Side chain choices in a minibinder for a Cellulophaga response regulator receiver

The target, a response regulator receiver from Cellulophaga: MIEYVEKACVIDDDPISVFGLKKVLRKTNLCKDIIVYQNGFEAITSLKELLEIKKNLPPIIFLDLNMPIMDGWDFLEDFIKIPETDRENVKIYIISSSVDPRDLLKAKSYSEVNNFFVKPITTTDIQKVIDEISQ

The starting minibinder, 83 residues long: QLDLEDFFGEPDEVTSSKGNTLVVAIFPDGDDHVEVFLRNKKTGTAYSSRVKVKNAGDPDTEENLEKIYKKLAKLLEKLEKEQ

This is the structural model for those sequences.
Amino acid sequence: MIEYVEKACVIDDDPISVFGLKKVLRKTNLCKDIIVYQNGFEAITSLKELLEIKKNLPPIIFLDLNMPIMDGWDFLEDFIKIPETDRENVKIYIISSSVDPRDLLKAKSYSEVNNFFVKPITTTDIQKVIDEISQ
Amino acid sequence: QLDLEDFFGEPDEVTSSKGNTLVVAIFPDGDDHVEVFLRNKKTGTAYSSRVKVKNAGDPDTEENLEKIYKKLAKLLEKLEKEQ
Repeated sequence: MIEYVEKACVIDDDPISVFGLKKVLRKTNLCKDIIVYQNGFEAITSLKELLEIKKNLPPIIFLDLNMPIMDGWDFLEDFIKIPETDRENVKIYIISSSVDPRDLLKAKSYSEVNNFFVKPITTTDIQKVIDEISQ
Repeated sequence: QLDLEDFFGEPDEVTSSKGNTLVVAIFPDGDDHVEVFLRNKKTGTAYSSRVKVKNAGDPDTEENLEKIYKKLAKLLEKLEKEQ
């Protein structure tokens, strides 16, 4: 069966969270390939390298907020500095272990963020992503 | 036995922040439990534990996954502390 996108990027330092997300992505057939970065610096550096060699960015990014070195907010700030024409087809989904309303409000302030999910991620959550990209 | 194997499938490998390659597996253990399994691929050190789940016929729920992943996180902490 055909996947909905070629690639999803997961930015999360927690291996258990990554394991869980990979299982629901595989179960729902959202994407063909999964790339994992363990912090915002690794992620933004790799994404910029893709652009330098004229490759497309992953169409979907799952972004954890709480990471060492460079957190999810730091990643977002650097990501939005990428020219819009290079990132306009990328959908960002924030995944958080916290229900802190300040994080939800801050996430809503970024037009680049498509949705906010609380861990653990279920197939129902990923189905919402599928429905959004299939519009 | 319930179909938890279909949701979790084969064991999977993940890399921890300390650079360890971990083999993670989850398989059914009765009608209301799963067994979670975590192994350091390089050293062979492994831990497992039983986790009580609600609605074992529907493992893809926030409540069940929270219990499962919380236990795995505790096993990971133990595994990496003892290395």

The site centers on a hydrophobic patch formed by the target's Pro15, Ile16 and Phe19, bordered by Lys23 and Arg26, with a second stretch running from Pro120 to Thr123. The binder covers it with two strands, a helix and nearby loops. All structures and outcomes here are computed rather than measured, with each effect judged by comparing predicted interfaces. Every trial modifies the best design so far, called the template.

Trial 1 changes the binder's Thr15 to Leu, Ser17 to His and Leu22 to Ile. Thr15, on the first strand, makes a backbone hydrogen bond to target Gln38, loop residue Ser17 grazes Asp13 and Gln38, and Leu22, on the second strand, rests on Pro15. The combination is predicted to impair binding severely. No reliable bound arrangement emerges, and the blame cannot be assigned to one substitution.

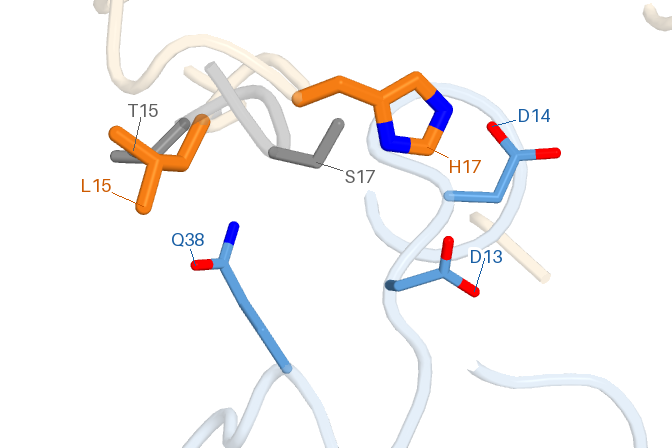
Thr15 to Leu and Ser17 to His overlaid near target Asp13, Asp14 and Gln38, with old side chains gray, new ones orange and target residues blue. The close-ups each come from a single predicted structure, whose polar contacts are dashed; a bond that most other predictions lack is treated as absent in the text.

Trial 2 takes Val14 to Trp, Leu22 to Met and Leu76 to Glu. All three original residues, from both strands and the helix, touch target Pro15, and Val14 also meets Phe19. Predicted binding is greatly impaired, with no dependable placement. Adding bulk and charge around a nonpolar contact is a plausible cause.

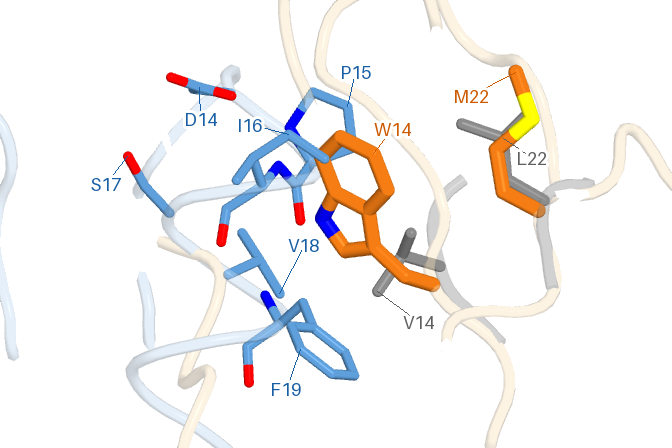
Val14 to Trp and Leu22 to Met overlaid near target Pro15, Val18 and Phe19.

Trial 3 changes Glu35 to Arg on the third strand, where the glutamate has no consistent target contact. Predicted binding is essentially unchanged, so the template stays. Arginine finds no steady partner either, which probably explains why reversing the charge matters so little.

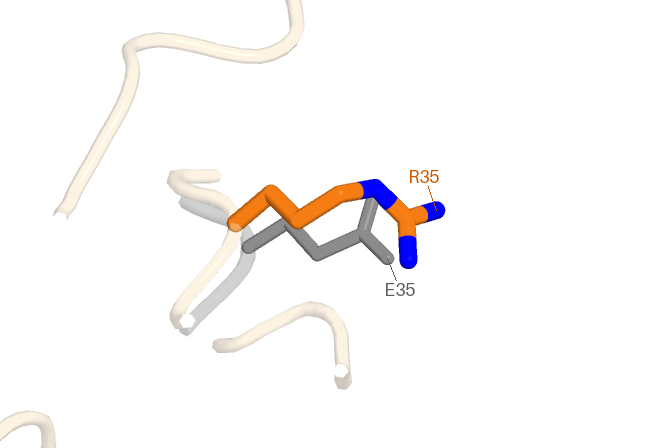
Glu35 to Arg, with no target residue near enough to draw.

Trial 4 combines Glu10 to Asp, Val14 to Asn and Ser17 to Ala. Loop residue Glu10 bonds through its backbone to target Lys23, Val14 covers Pro15 and Phe19, and Ser17 brushes Asp13 and Gln38. These substitutions are predicted to impair binding sharply, leaving the complex ill defined. A polar asparagine on the hydrophobic patch is a reasonable suspect, though it is not tested alone.

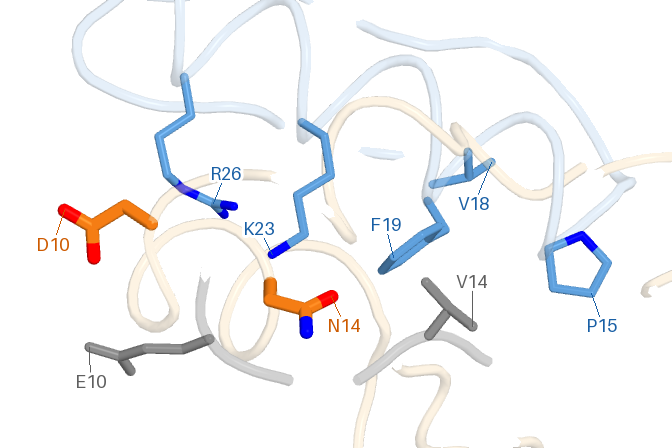
Glu10 to Asp and Val14 to Asn overlaid near target Pro15, Phe19 and Lys23.

In trial 5, the substitution is Leu65 to Ala, at a helix position lying against target Pro120 and Thr122. The prediction is a large impairment of binding. The binder has no trustworthy placement, suggesting that alanine is too short to replace leucine's packing.

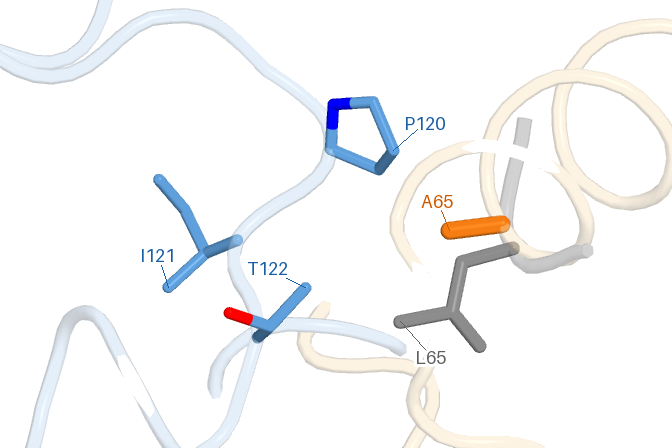
Leu65 to Ala overlaid near target Pro120, Ile121 and Thr122.

Trial 6 changes Phe7 to Gly in a loop, where the ring contacts target Val24 and Thr123. Modelled binding stays about level, and the template keeps Phe7. Gly7 makes a backbone hydrogen bond to target Lys23 while binder Phe8 loses its own, so the loop may adjust to do without the ring.

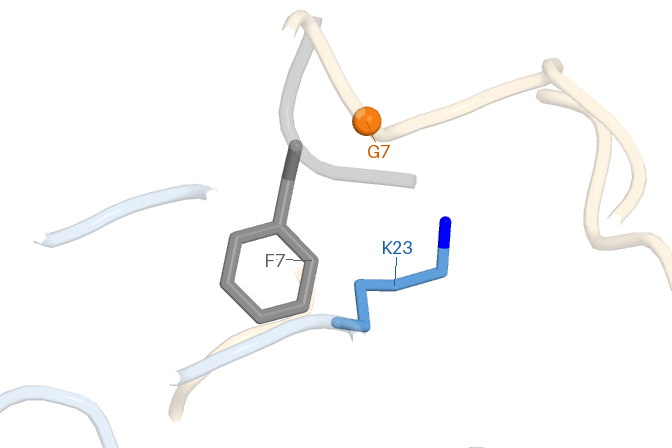
Phe7 to Gly beside target Lys23, with the old binder overlaid on the new pose.

Trial 7 brings together Asp12 to Trp, Thr61 to Gln and Leu65 to Gly. Asp12, on the first strand, touches target Phe19 and Lys23 and forms a salt bridge with Arg26. Loop residue Thr61 skims target Thr122, and Leu65 meets Pro120 and Thr122. The set is predicted to impair binding heavily, and no convincing complex forms. Glycine may fail for the same reason as alanine at 65, with the lost acid adding to the damage.

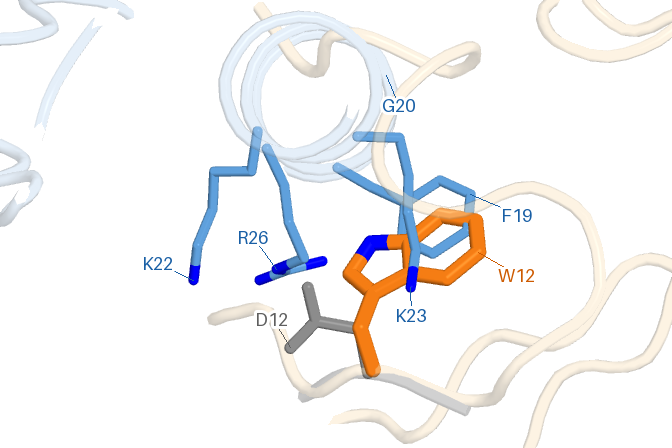
Asp12 to Trp overlaid near target Phe19, Lys22, Lys23 and Arg26.

Trial 8 changes only Asp12 to Ser, replacing the partner of target Phe19, Lys23 and Arg26. Binding is predicted to be strongly impaired, and the binder's position becomes uncertain. Since serine is small and polar, the likely problem is the missing negative charge beside a basic patch.

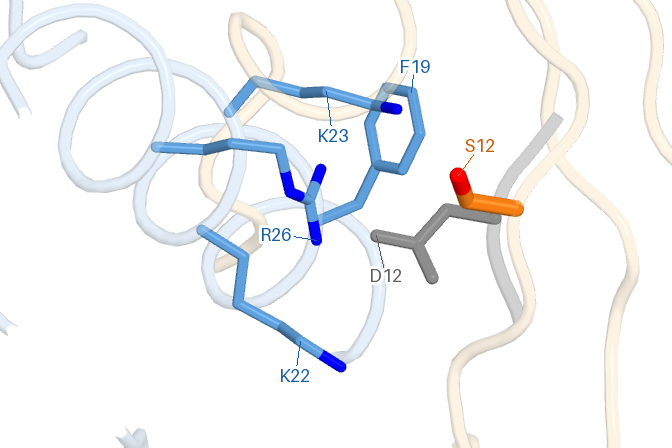
Asp12 to Ser overlaid near target Phe19, Lys22, Lys23 and Arg26.

Trial 9 takes Leu72 to Met on the helix, where leucine sits against target Ile16. This is predicted to impair binding. Methionine keeps Ile16 and also reaches Phe19, so the contacts do not explain the result. Its more flexible chain may simply fit less snugly.

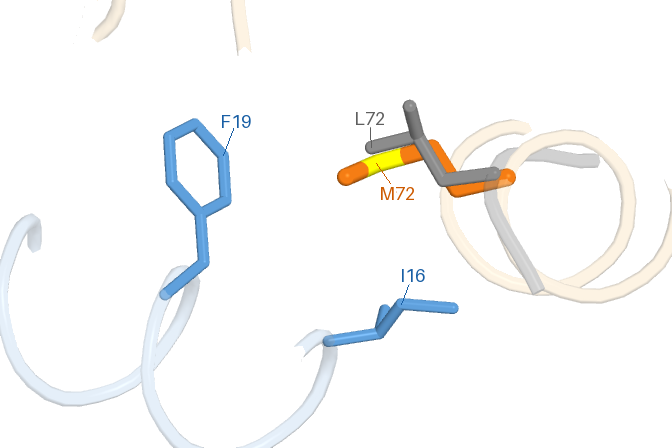
Leu72 to Met beside target Ile16 and Phe19.

Trial 10 changes Glu10 to Phe, Glu13 to Asp and Tyr69 to Glu. Glu10 has its backbone bond to target Lys23, strand residue Glu13 lightly touches Lys22, and helix residue Tyr69 spans Ile16, Phe19, Gly20 and Pro120. A severe impairment of binding is predicted, without a reliable bound structure. Burying a charge in place of the tyrosine ring could account for it, although the other substitutions may contribute.

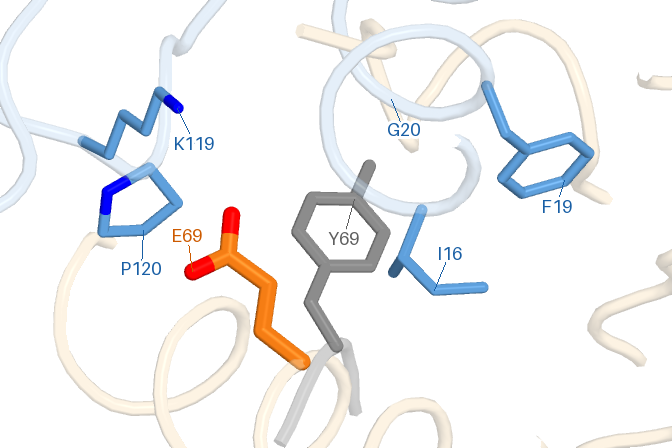
Tyr69 to Glu overlaid near target Ile16, Phe19, Gly20 and Pro120.

Trial 11 changes Ser17 to Arg, where serine only just reaches target Asp13 and Gln38. The substitution is predicted to improve binding and enters the template. Arginine lies against target Asp13 and Asp14 and forms a salt bridge with Asp13. A long, positive side chain apparently suits this acidic loop enough to outweigh two losses: binder Phe8's backbone bond to Lys23 and binder Leu65's contact with Thr122.

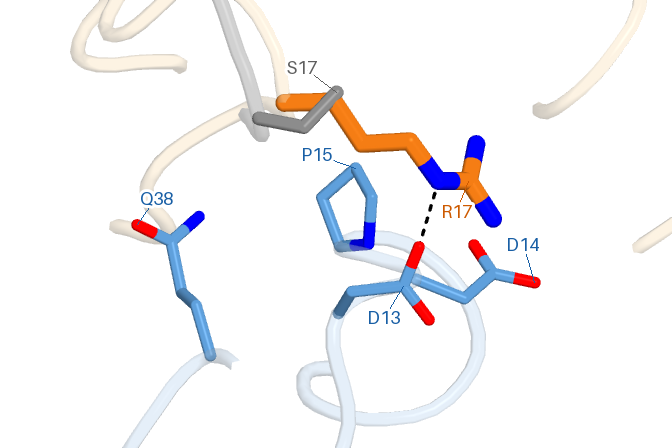
Ser17 to Arg beside target Asp13, Asp14, Pro15 and Gln38.

Trial 12 takes Tyr69 to Phe, removing the hydroxyl from the ring among target Ile16, Phe19, Gly20 and Pro120. Relative to the new template, predicted binding is impaired. The ring loses Phe19, although binder Leu65 regains Thr122. The hydroxyl may supply reach or help position the ring.

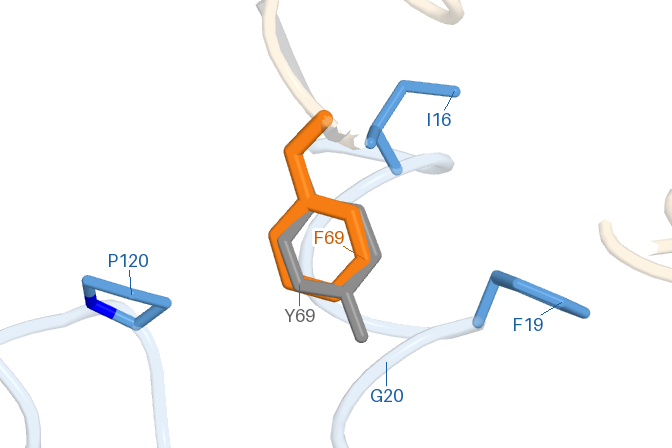
Tyr69 to Phe among target Ile16, Phe19, Gly20 and Pro120.

Trial 13 changes Glu62 to Lys on the helix, where glutamate touches target Pro120. A large improvement in binding is predicted, and Lys62 joins Arg17 in the template. Lysine hydrogen bonds to the backbone of target Val118 and Pro120, lies along Pro120 and Thr122, and forms a salt bridge with Asp125. Binder Leu65 also recovers Thr122. The likely reason is that backbone carbonyls and an aspartate welcome a positive hydrogen bond donor, which glutamate cannot provide.

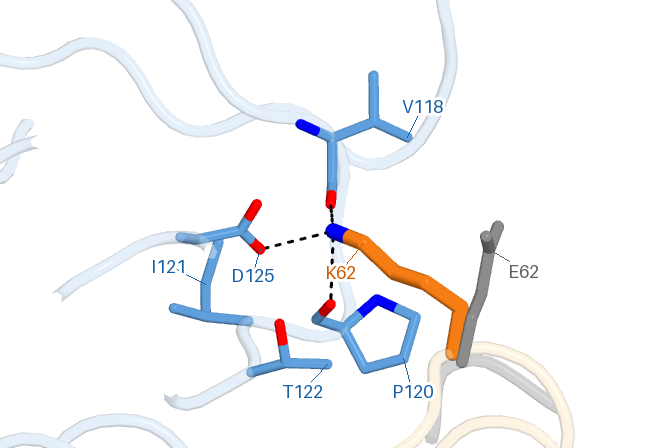
Glu62 to Lys beside target Val118, Pro120, Thr122 and Asp125.

Trial 14 changes Tyr69 to Trp, again at the ring contacting target Ile16, Phe19, Gly20 and Pro120. It is predicted to impair binding greatly. Tryptophan keeps the other contacts but loses Pro120, and target Lys22 loses both a salt bridge with binder Asp12 and a backbone bond from binder Glu13. The larger ring may shift the whole binder.

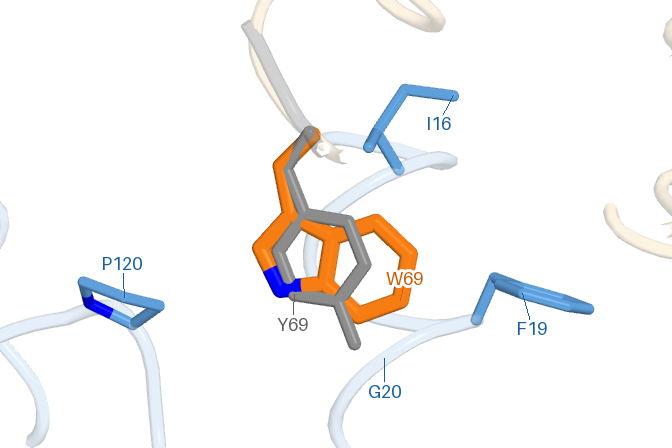
Tyr69 to Trp among target Ile16, Phe19, Gly20 and Pro120.

Trial 15 combines Asp12 to Leu, Thr15 to Phe and Leu65 to Ile. In this template, Asp12 touches target Phe19 and pairs with Lys22 and Arg26, Thr15 has its backbone bond to Gln38, and Leu65 covers Pro120 and Thr122. Modelled binding is badly impaired, with no credible placement. Removing the acid could be enough, judging from Asp12 to Ser, but the effects are not separated here.

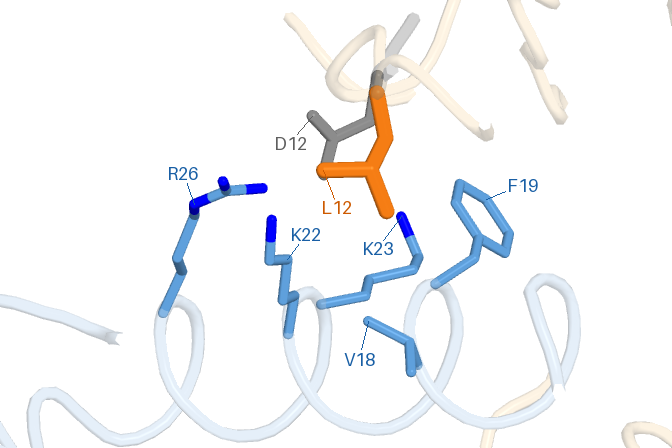
Asp12 to Leu near target Phe19, Lys22, Lys23 and Arg26.

Trial 16 changes Glu10 to Tyr, Val24 to Ile and Phe37 to Thr. Glu10 bonds through its backbone to target Lys23, Val24 on the second strand touches Phe19, and Phe37 on the third has no lasting target contact. Together they are predicted to improve binding, and all three are kept. Each position has the same partners as before, so the contacts leave the gain unexplained. Isoleucine might fill the space against Phe19 better, but no variant isolates it.

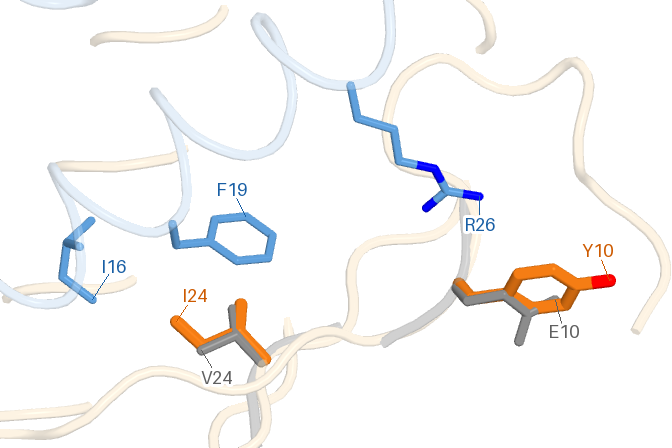
Val24 to Ile and Glu10 to Tyr near target Ile16, Phe19 and Arg26.

The best design carries Tyr10, Arg17, Ile24, Thr37 and Lys62, and is predicted to bind far better than the start, with a confidently modelled interface: QLDLEDFFGYPDEVTSRKGNTLVIAIFPDGDDHVEVTLRNKKTGTAYSSRVKVKNAGDPDTKENLEKIYKKLAKLLEKLEKEQ

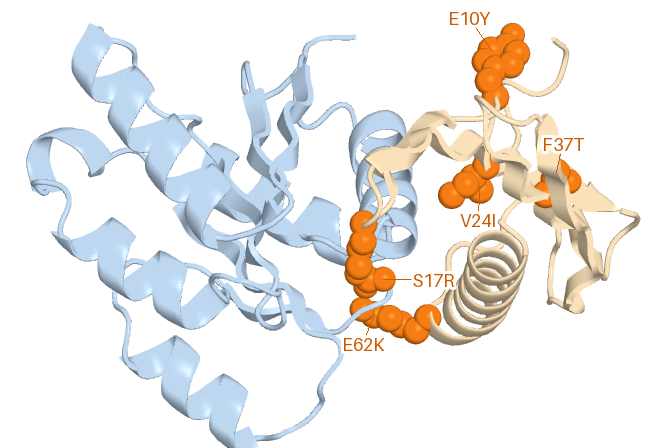
The final complex, with the target pale blue, the binder pale orange and side chains that differ from the start as orange spheres.

For this target, the predictions favor a hydrophobic center ringed by matched charges. In the center, they prefer binder Tyr69 over Phe or Trp for bridging target Phe19 and Pro120, Leu65 over Ala against Pro120 and Thr122, and Leu72 over Met against Ile16. Nonpolar side chains at binder positions 14, 22, 24, 26 and 76 cover target Pro15 and Phe19, though none is tested alone.

Around the rim, they favor binder Lys62 for target Asp125 and the nearby backbone, Arg17 for target Asp13, and Asp12 for the basic patch around target Lys22 and Arg26. Binder positions 7 and 35 appear tolerant of the substitutions tried. The changes to avoid, by these predictions, are removing the acid at 12, shortening the side chain at 65 and replacing the tyrosine at 69.